Mutations in a minibinder against a polymerase beta domain protein

Target, a polymerase beta domain protein from unclassified Candidatus Dependentiae: MLYWQGVSFLKGFMMTKTPFLEEIKRRLVQSFDPVEIYLFGSYAWGNPTEESDLDLLILVDKLTQKQWEAQSQGYEVLFDLNISKDIVVFPKHEFELRSANTSSLFHKIKAKGVKIYARA

Starting binder, 72 residues: QKEKSIREKFEFFIKFFNPENRKILKAAKDKIKTAEDLKKLKKELKNLSKRDKKFFDRVYELLLEEEKKENQ

The two are predicted to dock like this:
Amino acid sequence: MLYWQGVSFLKGFMMTKTPFLEEIKRRLVQSFDPVEIYLFGSYAWGNPTEESDLDLLILVDKLTQKQWEAQSQGYEVLFDLNISKDIVVFPKHEFELRSANTSSLFHKIKAKGVKIYARA
Amino acid sequence: QKEKSIREKFEFFIKFFNPENRKILKAAKDKIKTAEDLKKLKKELKNLSKRDKKFFDRVYELLLEEEKKENQ
Repeated sequence: MLYWQGVSFLKGFMMTKTPFLEEIKRRLVQSFDPVEIYLFGSYAWGNPTEESDLDLLILVDKLTQKQWEAQSQGYEVLFDLNISKDIVVFPKHEFELRSANTSSLFHKIKAKGVKIYARA
Repeated sequence: QKEKSIREKFEFFIKFFNPENRKILKAAKDKIKTAEDLKKLKKELKNLSKRDKKFFDRVYELLLEEEKKENQ
């Protein structure tokens, strides 16, 4: 009865955390104009708890500032939301190149991550 | 743009820890000269929440990468 653990945890997250997720998406879209946003880590493929962080990958067309500065912008934009989060900002093109390495985290995110936003 | 030291970059992220851990990390920041010092600092800190431990690791990985770029 555990074959749905990843799906069950994600579905449970969506039902209990939907207001946070919608607000997070809105703020990140406004701040970064991203190509895509992925949820990864325990909420995508693990056993999340109430104390688990939201692992967010924000894929942009290009970095207009150093990566650490872009990530700090993400934390600042979401600072007042009372939820733990880890934020990675990365160029979409480089993400695609690095995800070709089947042992990389980026490969795992592309294969098992949950795309919560995509630009039309 | 002039590079900031590893300590200065880490200091920016301290504000994102919970208030109790912010105080601990501010007291320790002067020990940080390299990314390796962050790794040592993590081992010295106790009772960090799971959230703060994970966030620390993300910051460590980011700053280690920045250090490698600066040393080329």

The site included helical target residues (Q67, W68, Q71, S72, Y75, E76), strand residues (D55, D86, V88) and loop residues (D53, K66, F79, S84). All structures and binding outcomes here were computed, and none was measured. Mutations refer to the binder, and each variant was compared with the baseline, the best design up to that point. The starting binder could not be placed reliably on the target.

F55W, if tested, was expected to come out behind the baseline. It enlarged an aromatic side chain in the binder's fourth helix. Neither version docked convincingly, so no contact could explain the difference.

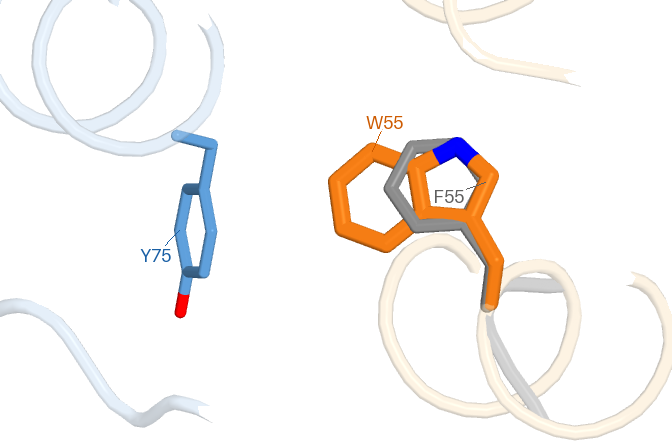
F55W near target Y75, with the old binder laid onto the new pose, the old side chain gray, the new one orange and target residues blue. In every panel, a dashed line is a polar contact in that particular model; a bond that most other predictions lack is treated as absent in the text.

Of the baseline and the F13L variant, the better predicted binder was the baseline. Leucine kept this first-helix position hydrophobic but removed its ring. The pose remained uncertain, as did the cause.

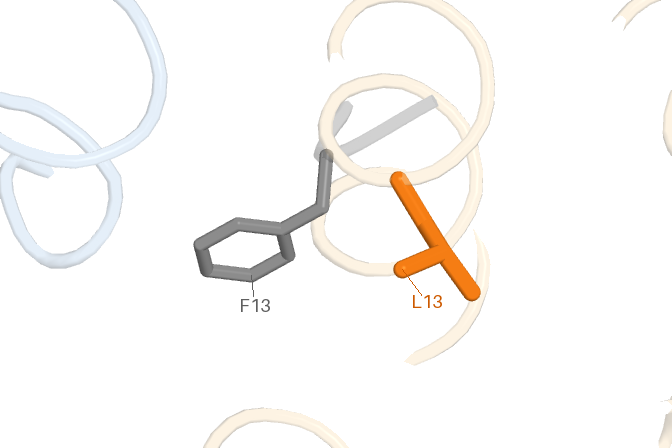
F13L, with the old binder laid onto the new pose and no target residue close enough to draw.

F16Q, L62D and E66D together made the modelled binder less sticky toward the target. Hydrophobic side chains in the first and fourth helices became polar, and an acid was shortened. Without a reliable pose, their effects could not be separated.

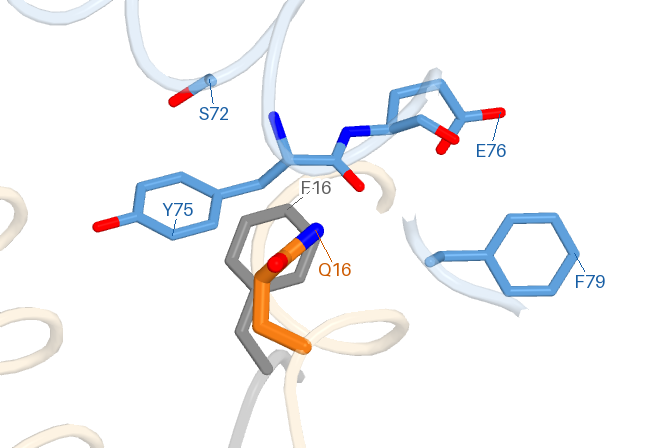
F16Q with target S72, Y75, E76 and F79.

L62N was predicted to fall behind the baseline. As with aspartate, a polar group replaced leucine in the fourth helix. Lost hydrophobic surface may have mattered, but there was no dependable complex to check.

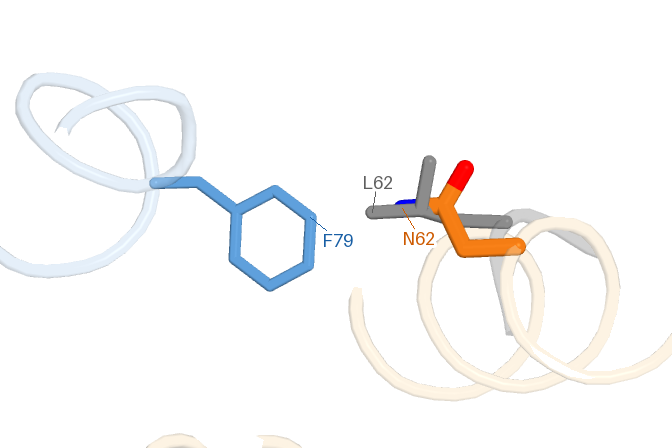
L62N near target F79, with the old binder laid onto the new pose.

Between the baseline and the variant with F55M and E65L, the prediction favored the baseline. The fourth helix gave up a ring and a negative charge, and the binder's placement stayed unresolved.

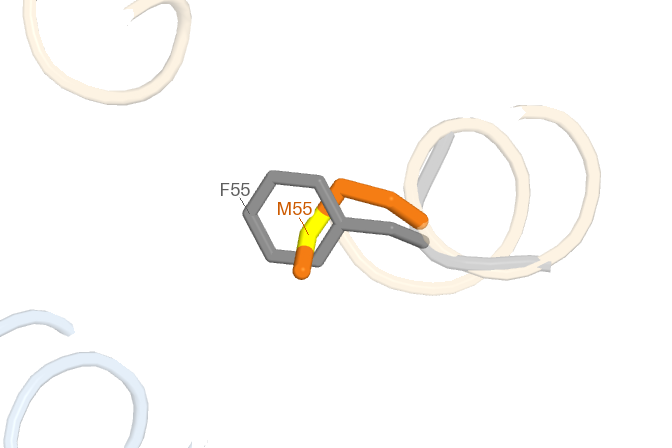
F55M, with the old binder laid onto the new pose and no target residue within drawing range.

F13M, R51M and K54I together weakened predicted binding. They removed the ring at 13 and positive charges from the fourth helix. Again no trustworthy pose emerged, and the starting design remained the baseline.

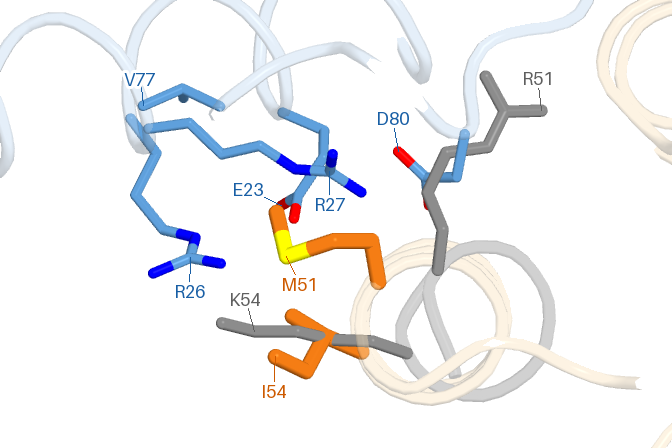
R51M and K54I with target E23, R26, R27, V77 and D80, the old binder laid onto the new pose.

R51K, E61W and E66D, all in the fourth helix, were expected to put the variant ahead of the baseline. A credible pose now appeared. Binder K51 rested against target S84, while binder D66 formed a salt bridge with target K66 and lay against W68. The new W61 made no consistent contact. No single mutation could be credited, and all were carried forward.

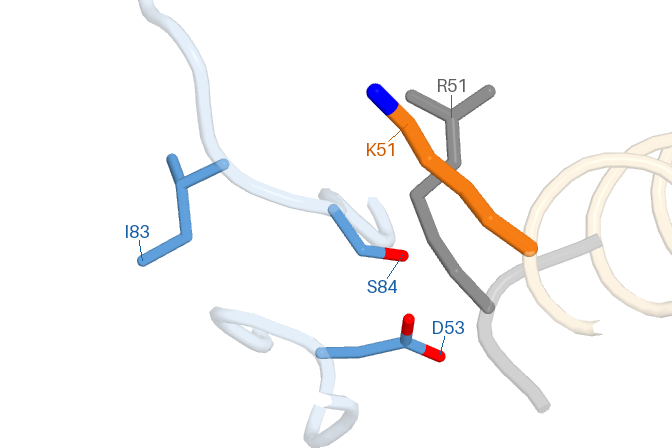
R51K with target D53, I83 and S84.

Of the baseline and the L62V variant, the variant was by far the better predicted binder. Leucine had touched target W68 and Q71, and valine touched Q67 as well. Binder F13 gained contact with target Q71, and binder K54 with target D53 and D86, although binder D66 lost its salt bridge and L63 left target W68. The compact, beta-branched side chain may have let the helix settle better along the site. L62V joined the baseline.

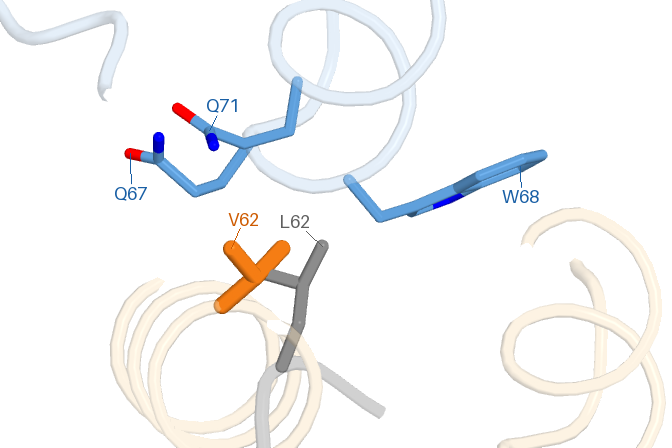
L62V with target Q67, W68 and Q71.

Q1M, V62Y and E65S made the modelled binder much less sticky. The pose became unreliable. Binder V62 had nestled against target Q67, W68 and Q71, and binder E65 had touched Q67 and paired with R98, whereas binder Q1 had no lasting contact. Crowding by tyrosine and loss of the charge pair were both plausible causes.

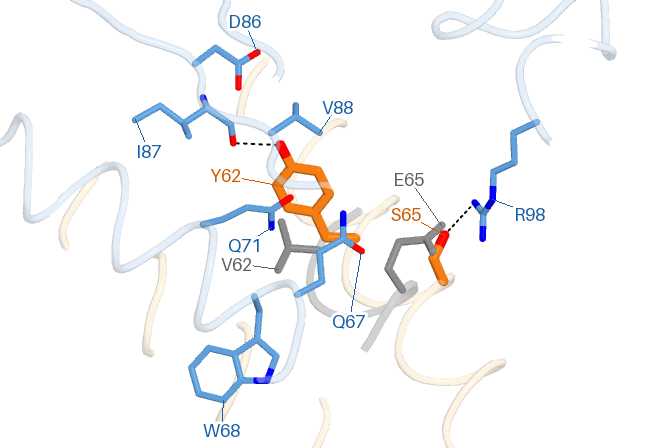
V62Y and E65S with target Q67, W68, Q71, D86, I87, V88 and R98.

If tested, the variant with I6V and F12I in the first helix was expected to beat the baseline. Position 6 had no steady contact either way, and I12 lay against target W68 as F12 had. Binder K54 gained a salt bridge with target D86, and binder L63 returned to W68. Binder F13 lost target Q71, and binder W61 lost V88 and F90, which it had been touching. A small shift in seating may have helped, but neither mutation was isolated. Both were kept.

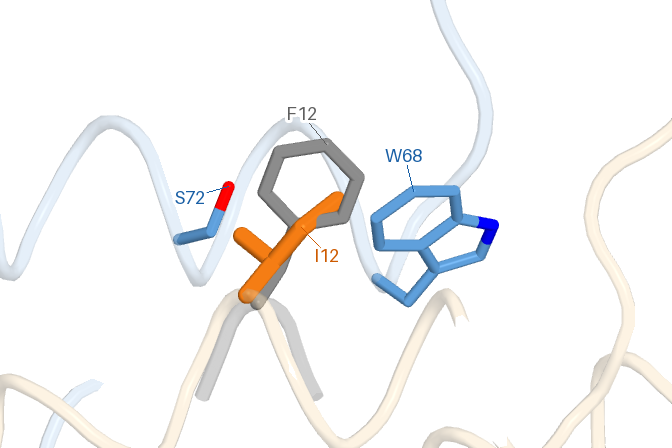
F12I with target W68 and S72.

Between the baseline and the variant with K51Q and E70D, neither was clearly the better predicted binder. Binder Q51 kept the contact with target S84 and added hydrogen bonds to it and to the backbone of target E51. Binder D70 preserved the salt bridge that E70 had made with target K66. The extra hydrogen bonds brought no evident gain, and the baseline stood.

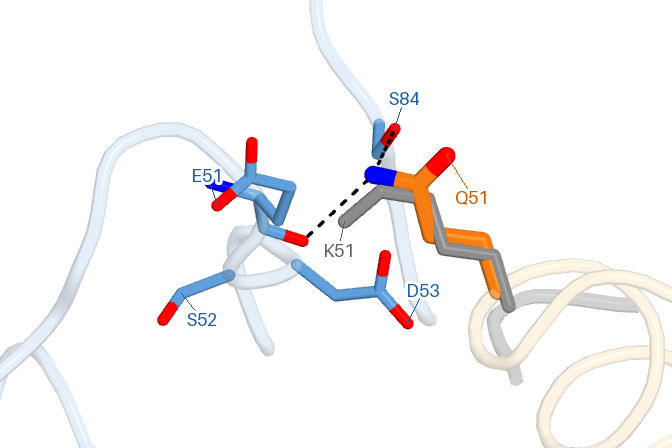
K51Q with target E51, S52, D53 and S84.

F13T sharply reduced predicted binding. Phenylalanine had pressed against target W68 and S72, while threonine held no steady contact. Binder L63 also left W68 and binder D66 lost its salt bridge, though binder W61 picked up target Q67, V88 and F90. Together with the earlier leucine result, this suggested that position 13 benefited from a broad aromatic ring.

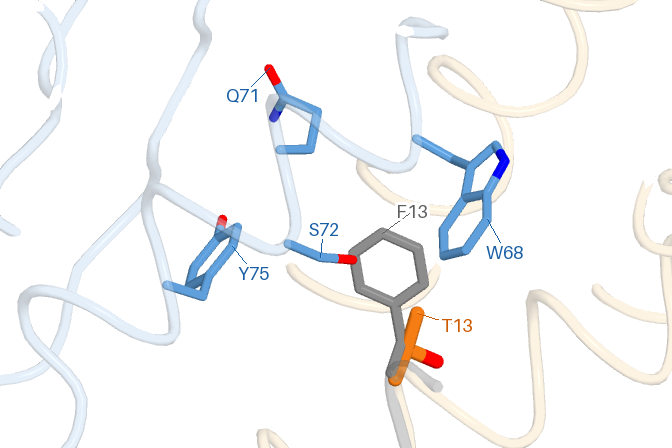
F13T with target W68, Q71, S72 and Y75.

K26L, K51Q and K54R were expected to come out level with the baseline. Position 26, in the second helix, stayed clear of the target, and binder Q51 hydrogen-bonded to target S84. Binder K54 had formed salt bridges with target D53, D55 and D86. Arginine kept only the D53 bridge and added a hydrogen bond to the backbone of target E51. This acidic patch seemed to accept either base, and the baseline was unchanged.

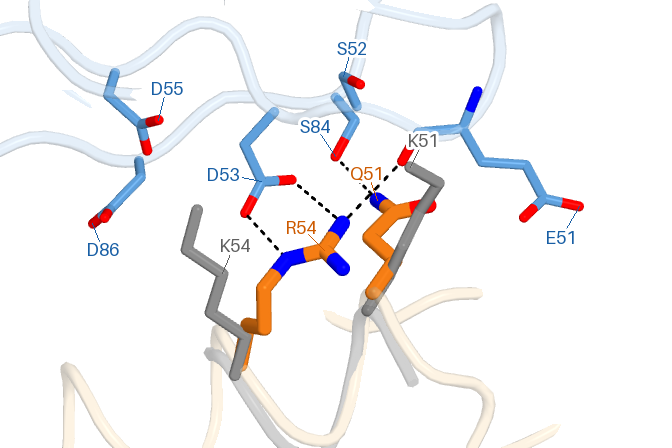
K54R and K51Q with target E51, S52, D53, D55, S84 and D86.

Of the baseline and the K51G variant, the prediction preferred neither. Glycine gave up the contact with target S84 and only grazed D53. The side chain at 51 apparently contributed little, and K51 was retained.

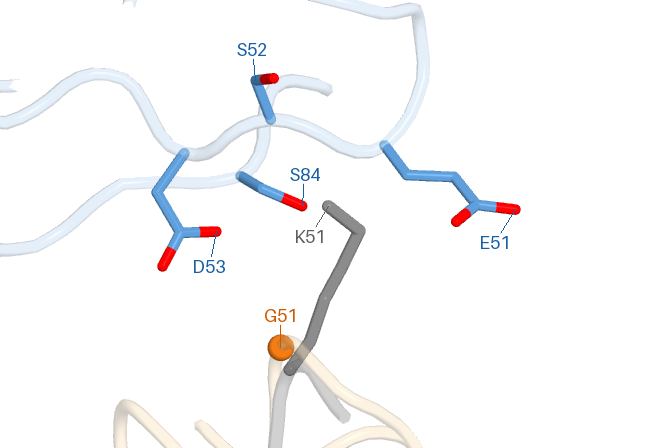
K51G with target E51, S52, D53 and S84.

V62I left the modelled binder about as sticky as before. Isoleucine kept target W68 and Q71 but lost Q67. Binder R58 came against target D86 and binder K69 hydrogen-bonded to Q67, while binder K54 parted from D53. Since isoleucine matched valine and leucine had not, beta-branching seemed more important than size alone. V62 stayed.

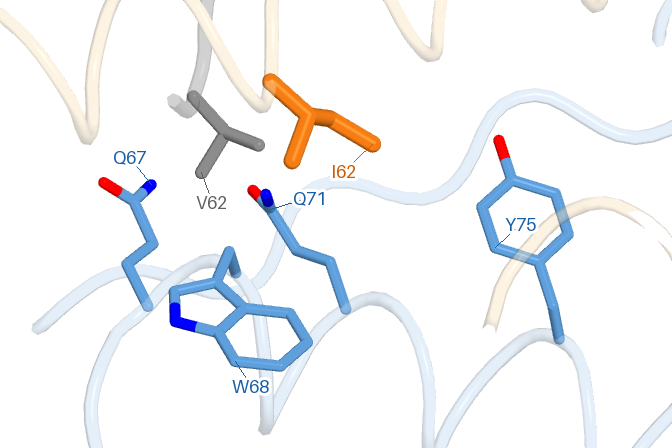
V62I with target Q67, W68, Q71 and Y75.

K9L was predicted to land far behind the baseline. In the first helix, lysine had lain against target W68, close to the like charge of target K66. Leucine removed that apparent repulsion, yet the binder no longer docked reliably. Lysine's long chain and charged tip may have suited the tryptophan ring, but the contacts did not explain so large a loss.

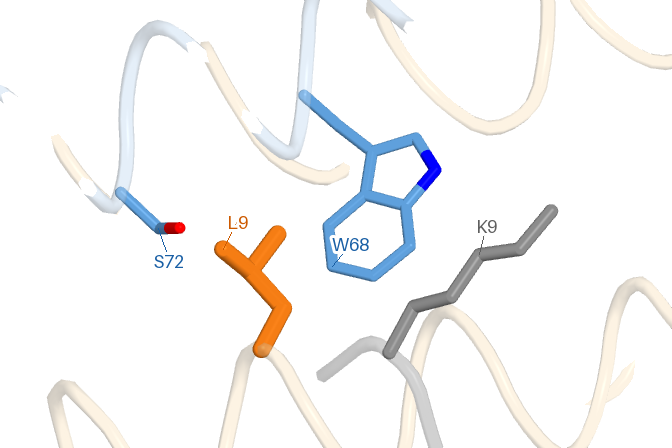
K9L with target W68 and S72, the variant laid onto the earlier design's pose.

Between the baseline and the variant with K9Q, K51Q and K54R, the better predicted binder was the baseline. Binder Q9 still touched target W68. Binder Q51 and R54 hydrogen-bonded to the backbone of target E51, and R54 bridged only to D53. Binder D66 traded its salt bridge for contacts with target Q67, and binder F13 reached Y75. K51Q and K54R had been tolerated alongside K26L, so K9Q was the likeliest cause, though it was not tried alone.

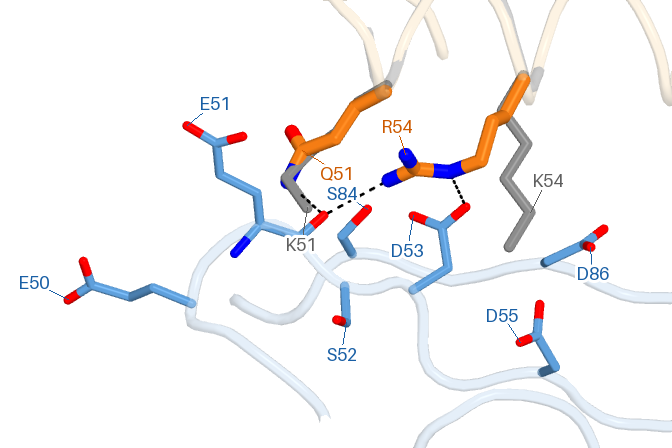
K54R and K51Q with target E50, E51, S52, D53, D55, S84 and D86.

The best design overall carried I6V, F12I, R51K, E61W, L62V and E66D. It had a confidently modelled interface and was predicted to bind far better than the start.

Final binder: QKEKSVREKFEIFIKFFNPENRKILKAAKDKIKTAEDLKKLKKELKNLSKKDKKFFDRVYWVLLEDEKKENQ

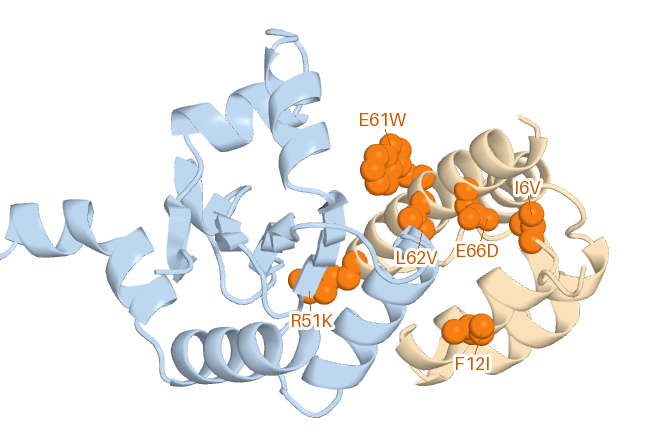
The final complex, with the target pale blue, the binder pale orange and side chains that differ from the start as orange spheres.

The predictions favored a binder that surrounded target W68 with its first and fourth helices, using K4, K9, I12, F13, V62, L63 and D66. The clearest preferences were lysine at 9, phenylalanine at 13 and a beta-branched hydrophobic residue, valine or isoleucine, at 62. Binder F16 and F55 added aromatic contact with target Y75, and F16 also reached E76 and F79. Every variant that altered either did worse, though only before a reliable pose existed.

Around this core, the modelled interface paired opposite charges. Binder K54 met target D53, D55 and D86, binder R58 met D86, binder K15 met E76, and binder D66 and E70 met target K66. Position 51 was permissive, and arginine at 54 and aspartate at 70 were tolerated in combinations. The predictions argued against shrinking F13, removing the lysine at 9 merely because it sat near a like charge, and placing leucine, a polar residue or possibly a bulky ring at 62.